The starting design is a nanobody against Arabidopsis thaliana glycosyltransferase family protein 64 C3. It sits with all three CDR loops on the target, CDR3 making the broadest contact, and part of its framework rests on the surface too. Structures and outcomes are both computed, not measured, with each edit's effect inferred from a predicted interface.

Target: DPDPCDATNQREFQKLRSDQITVLINGYSEYRIPLLQTIVASYSSSSIVSSILVLWGNPSTPDQLLDQLYQNLTQYSPGSASISLIQQSSSSLNARFLPRSSVDTRAVLICDDDVEIDQRSLEFAFSVWKSNPDRLVGTFVRSHGFDLQGKEWIYTVHPDKYSIVLTKFMMMKQDYLFEYSCKGGVEMEEMRMIVDQMRNCEDILMNFVAADRLRAGPIMVGAERVRDWGDARNEEVEERVRDVGLSSRRVEHRKRRGNCIREFHRVMGKMPLMYSYGKVVNSVGEQGLCRKAGKLVFCDRD

Starting nanobody: QVQLQESGGGLVQPGGSLRLSCAASGFTFSDYWMSWVRQAPGEGREWVSDISGSGGYTYYADSVKGRFTIARDNVKNTLYLLMDSLKSDDTAVYYCARELYYDSSGDAYFDYWGQGTQVTVSS

Numbering runs sequentially along each chain, without an antibody scheme. The parent is the best design so far.

## Mutant 1

Q: What does W33D/E99Q, in CDR1 and CDR3, do to the starting design?

A: Computed binding falls sharply, and the edits are dropped. Binder W33 lies against target M198, R199 and R256 and hydrogen-bonds to the backbone of Q197 and M198. Binder E99 forms salt bridges with target R249 and R256. The mutant cannot be placed reliably. Losing the large ring, the charge at 99, or both could be responsible.

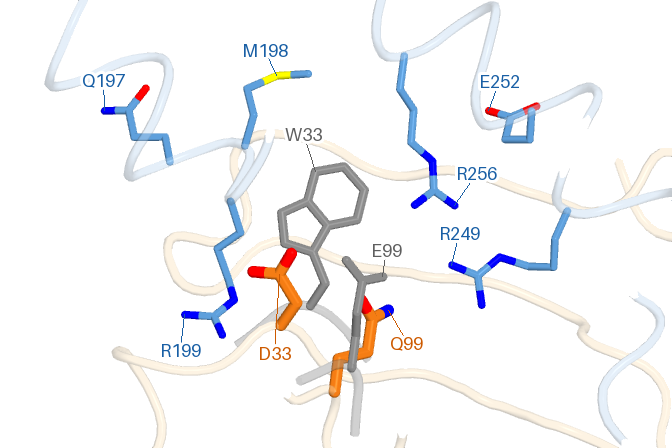
W33D/E99Q beside target M198, R199, R249 and R256, with old side chains gray, new ones orange and target residues blue. Only one of the repeated predictions is pictured each time, with dashes for its possible hydrogen bonds; only those that persist from model to model count as bonds in the text.

## Mutant 2

Q: How does D107E/A108Y in CDR3 fare?

A: It ranks about level, so the parent stays. The longer E107 pairs with target R233 but also approaches the acidic D228 and D231. Where A108 touches target R249, Y108 meets R32 and R233, hydrogen-bonding to R233 and the G230 backbone. The pose shifts and other contacts disappear, so gains and losses may cancel.

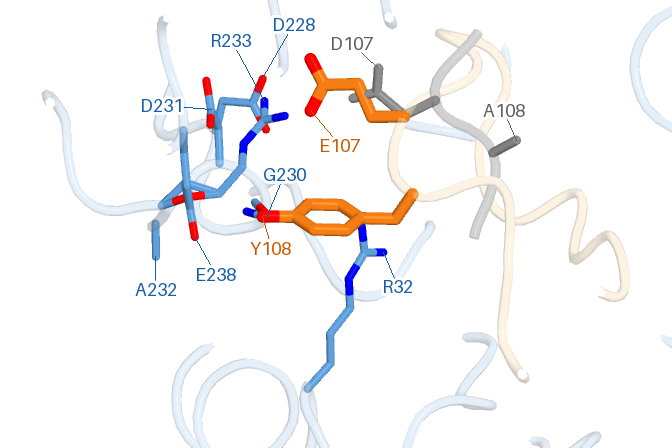
D107E/A108Y near target R32, D228, G230, D231 and R233.

## Mutant 3

Q: What if the pair is D107E/A108G?

A: Predicted affinity is higher, and this becomes the parent. The contacts do not explain why: E107 has no lasting partner, where D107 grazes target G230, and G108 only brushes target R249. Glycine may let the loop settle more comfortably, though neither edit is tested alone.

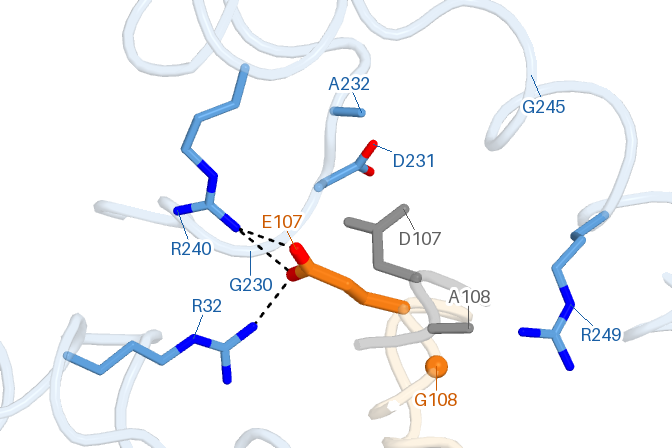
D107E/A108G with target R32, G230 and R249.

## Mutant 4

Q: What follows from G53Y in CDR2?

A: The mutant ranks far lower and is discarded. G53 makes no consistent contact with the target, yet with tyrosine there no dependable pose emerges. The position may lack room for a ring, or need a backbone shape that glycine adopts easily.

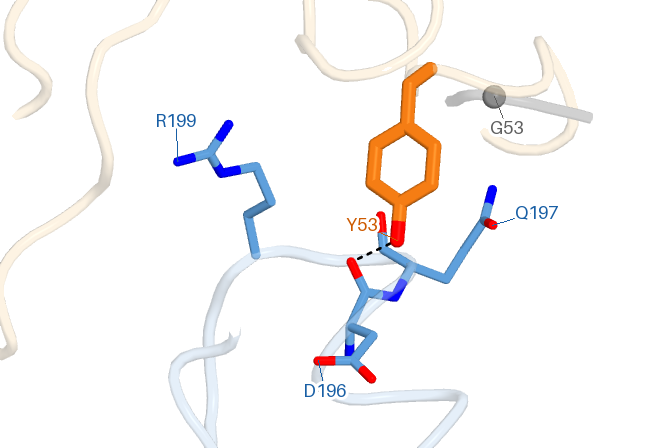
G53Y near target D196, Q197 and R199.

## Mutant 5

Q: How does E107Q in CDR3 compare with the parent?

A: Computed binding goes down slightly, so E107 stays. Q107 gains contact with target G245, while binder W47 loses its backbone hydrogen bond to target S248. Since glutamine is close to glutamate in size, the negative charge may help a little even without a fixed partner.

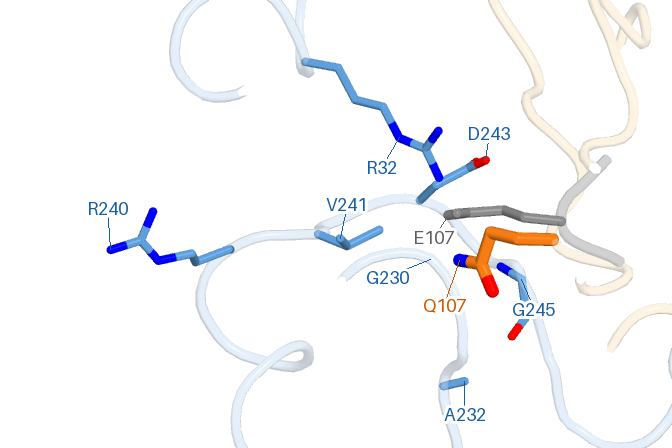
E107Q among target R240, D243 and G245.

## Mutant 6

Q: Where does D31Y/Y32W/D103E, spanning CDR1 and CDR3, rank?

A: Slightly higher, and all three edits carry forward. Binder D31 offers target R199 only a backbone hydrogen bond, whereas the new tyrosine lies against R199 and hydrogen-bonds to it and to target S91. Binder W32 keeps its predecessor's contact with R199. E103 gives up a salt bridge to target R32 but escapes the like charge of D114. No one edit can take the credit.

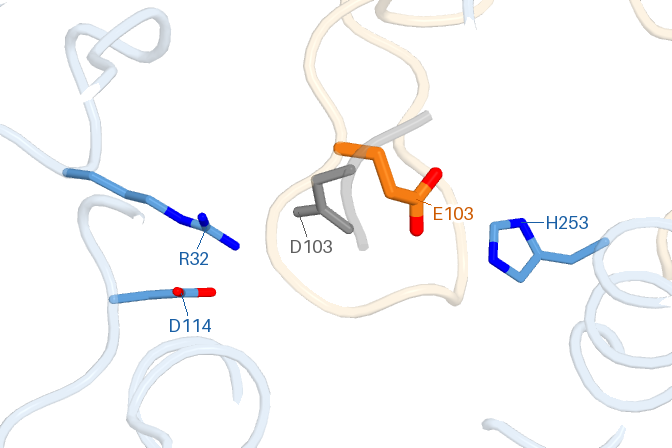
D103E with target R32, D114 and H253.

## Mutant 7

Q: What is the effect of Y109W in CDR3?

A: Predicted affinity is essentially unchanged, and the edit is not kept. Y109 only skims the target's Y31, while W109 rests on that residue and on target R32, V241 and V244 in a shifted pose. More contact does not necessarily raise the ranking.

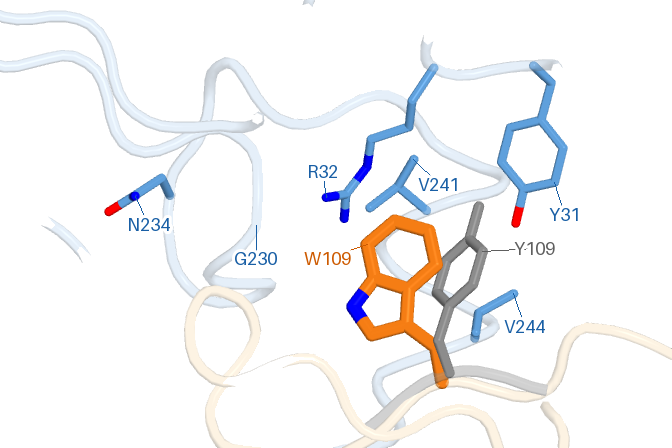
Y109W beside target Y31, R32, V241 and V244.

## Mutant 8

Q: What happens with S104G/S105D in the middle of CDR3?

A: Computed binding goes down, and the serines stay. Both touch the target only lightly. In the mutant, the G104 backbone hydrogen-bonds to target R257, and D105 forms salt bridges with target R142 and R257. However, the nanobody moves, separating its W32 from target R199 and breaking its W47 backbone bond to target S248. The new charge pairs may not repay that rearrangement.

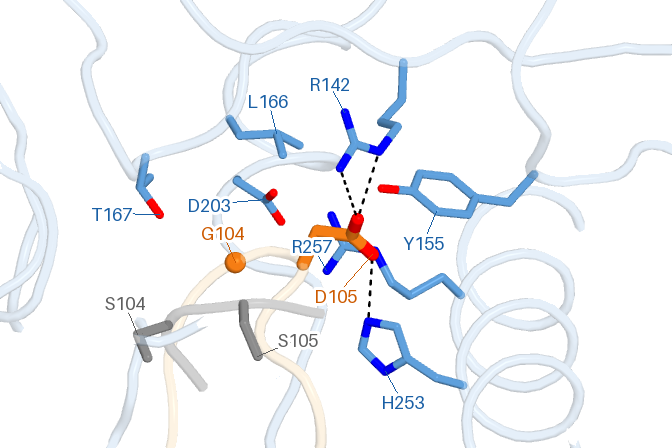
S104G/S105D near target R142, Y155, H253 and R257, with the old binder laid onto the new pose.

## Mutant 9

Q: How does the CDR3 pair Y101W/G106K do?

A: It ranks slightly lower and is set aside. W101 extends the tyrosine's contact with target Y28 to N26 and L93. K106 trades glycine's backbone bond to target H253 for a salt bridge with D113, close to the positive R32. The pose shifts, and binder E99 and E107 lose salt bridges to target R249 and R250 respectively, which may outweigh the gains.

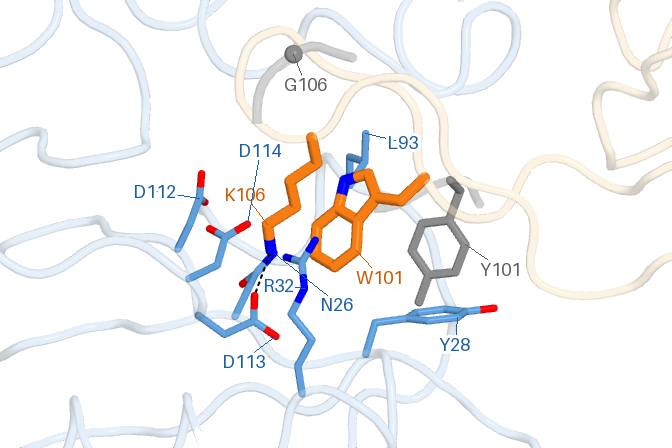
Y101W/G106K with target Y28, R32, L93 and D113.

## Mutant 10

Q: And Y59F/G106K, in CDR2 and CDR3?

A: Computed binding goes up, making this the parent. Without the hydroxyl, F59 loses a hydrogen bond to target N259 and contact with E252, but lies against M198, K255, R256 and N259. Methionine and the long stems of lysine and arginine suit a nonpolar ring. K106 now pairs with target D114 and retains the backbone bond to H253. The pose also shifts, and the two edits' shares cannot be separated.

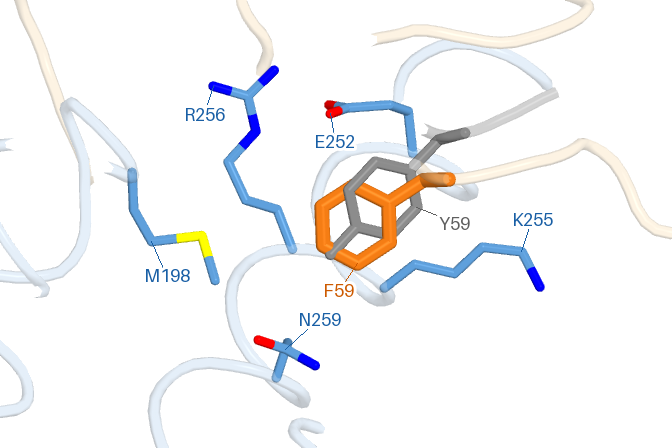
Y59F among target M198, E252, K255, R256 and N259.

## Mutant 11

Q: What does Y31D/S104G/S105D, in CDR1 and CDR3, do to this parent?

A: Predicted affinity is lower, so the parent holds. Binder residue 31 keeps its backbone bond to target R199. In this parent S104 hydrogen-bonds to target E202 and R257, which glycine exchanges for a backbone bond to N200. S105 hydrogen-bonds to target D112, whereas D105 puts negative charge beside D112 and D203. Disturbing this polar network is a plausible cause.

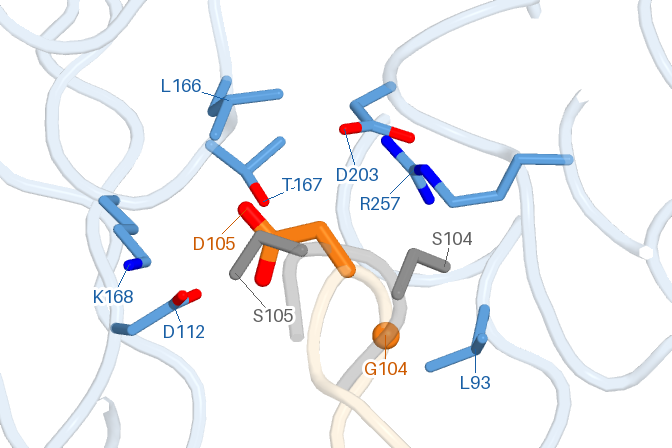
S104G/S105D near target D112, K168, D203 and R257.

## Mutant 12

Q: How does E99H/S104N/E107H, all in CDR3, rank?

A: Lower, and none of the edits is kept. The histidines give up the salt bridges from E99 to target R256 and from E107 to target R250, although H107 finds target R32 and E235 as the pose moves. N104 still bonds to target E202 but no longer to R257. Losing acids beside this arginine-rich helix probably hurts, though the edits are not separated.

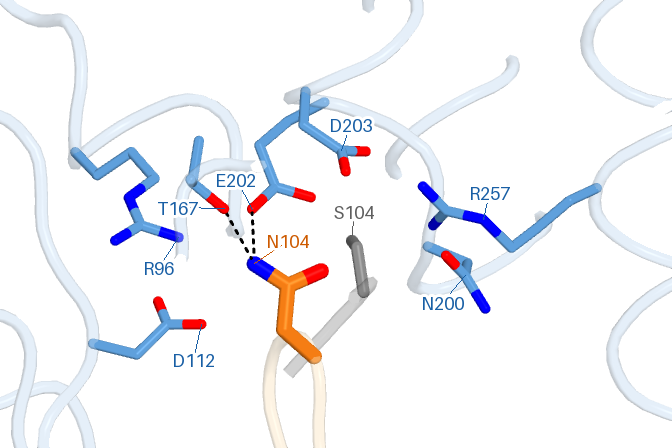
S104N with target T167, N200, E202 and R257.

## Mutant 13

Q: What comes of Y31D/Y101F/E103G, across CDR1 and CDR3?

A: Computed binding holds about steady, and the parent remains. The backbone bond from binder residue 31 survives again. F101 loses tyrosine's hydrogen bond to target R256 but rests on L93, R199 and N200. G103 sheds both a salt bridge to target R32 and proximity to the acidic D112, D113 and D114, perhaps an even trade.

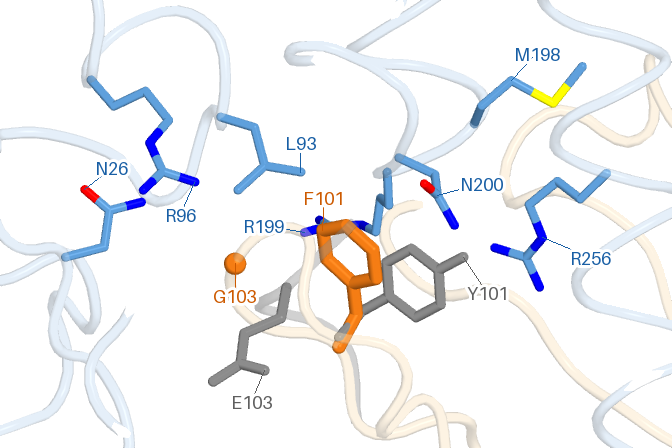
Y101F/E103G beside target L93, R199, N200 and R256.

## Mutant 14

Q: What does S105D in CDR3 do alone?

A: It ranks about the same and is not adopted. Aspartate replaces the hydrogen bond to target D112 with a like-charge approach, but stays against K168, whose positive charge may compensate. This points toward S104G, alone or in combination, as the liability in mutant 11.

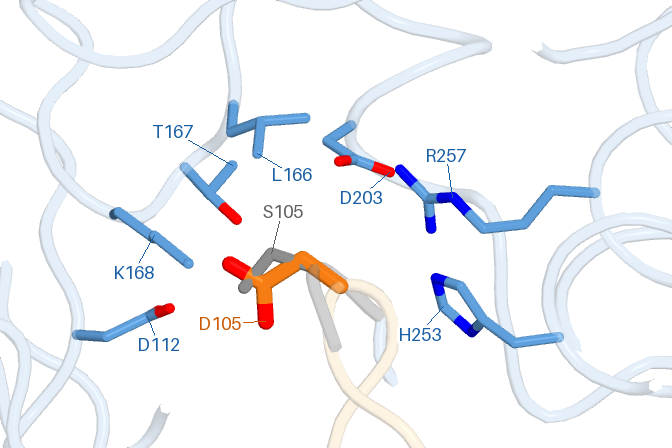
S105D with target D112, L166 and K168.

## Mutant 15

Q: How does Y101F/S105D/Y109W in CDR3 compare?

A: Predicted affinity hardly moves, and the parent stays. F101 remains against target R199 and R256 without the hydrogen bond. D105 sits near target D112 and bonds to the K168 backbone. W109 settles on target V241 and D243, where Y109 makes only glancing contacts elsewhere. Once more, the larger ring brings no evident benefit.

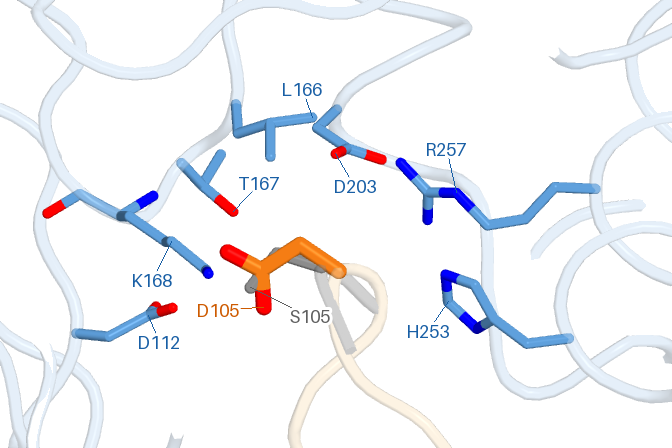
S105D near target D112, L166, T167 and K168.

## The resulting design

The best design is mutant 10, which carries D31Y/Y32W/Y59F/D103E/G106K/D107E/A108G. It ranks far higher than the start, and its interface is predicted with confidence.

Final nanobody: QVQLQESGGGLVQPGGSLRLSCAASGFTFSYWWMSWVRQAPGEGREWVSDISGSGGYTFYADSVKGRFTIARDNVKNTLYLLMDSLKSDDTAVYYCARELYYESSKEGYFDYWGQGTQVTVSS

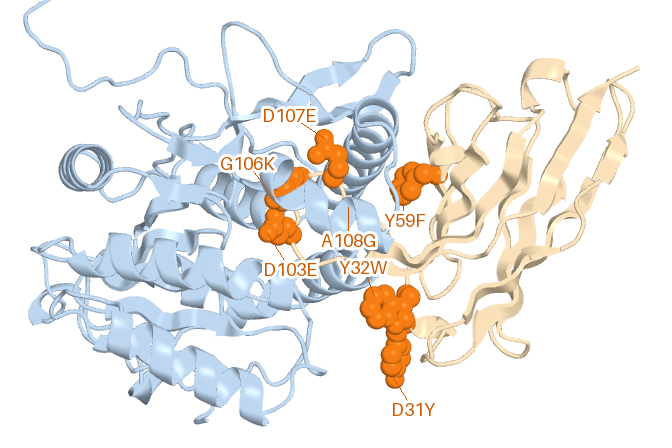
The final complex, with the target pale blue, the binder pale orange and side chains that differ from the start as orange spheres.

## What this target wants

The predictions favor aromatic side chains at binder positions 33, 57, 59 and 101, covering the target patch from Q197 to R199 and K255 to N259. They also favor acids at binder 50, 99 and 107, facing target R256 and R250. Framework R45, W47 and W113 extend the interface around target V244 and S248, though they are never edited.

Within CDR3, the favored arrangement has L100 and Y102 against target Y28, serine at 104 bonding to target E202, and lysine at 106, introduced together with F59, reaching target D114. Glycine at 108 does well alongside E107. Binder positions 31, 103, 105 and 109 appear more tolerant, and 101 accepts phenylalanine.

The predictions argue against tyrosine in place of binder G53, against removing W33 and E99 together, and against combinations that replace S104 or strip the acids at 99 and 107. Added bulk or new salt bridges are not favored in themselves, particularly when they displace existing contacts.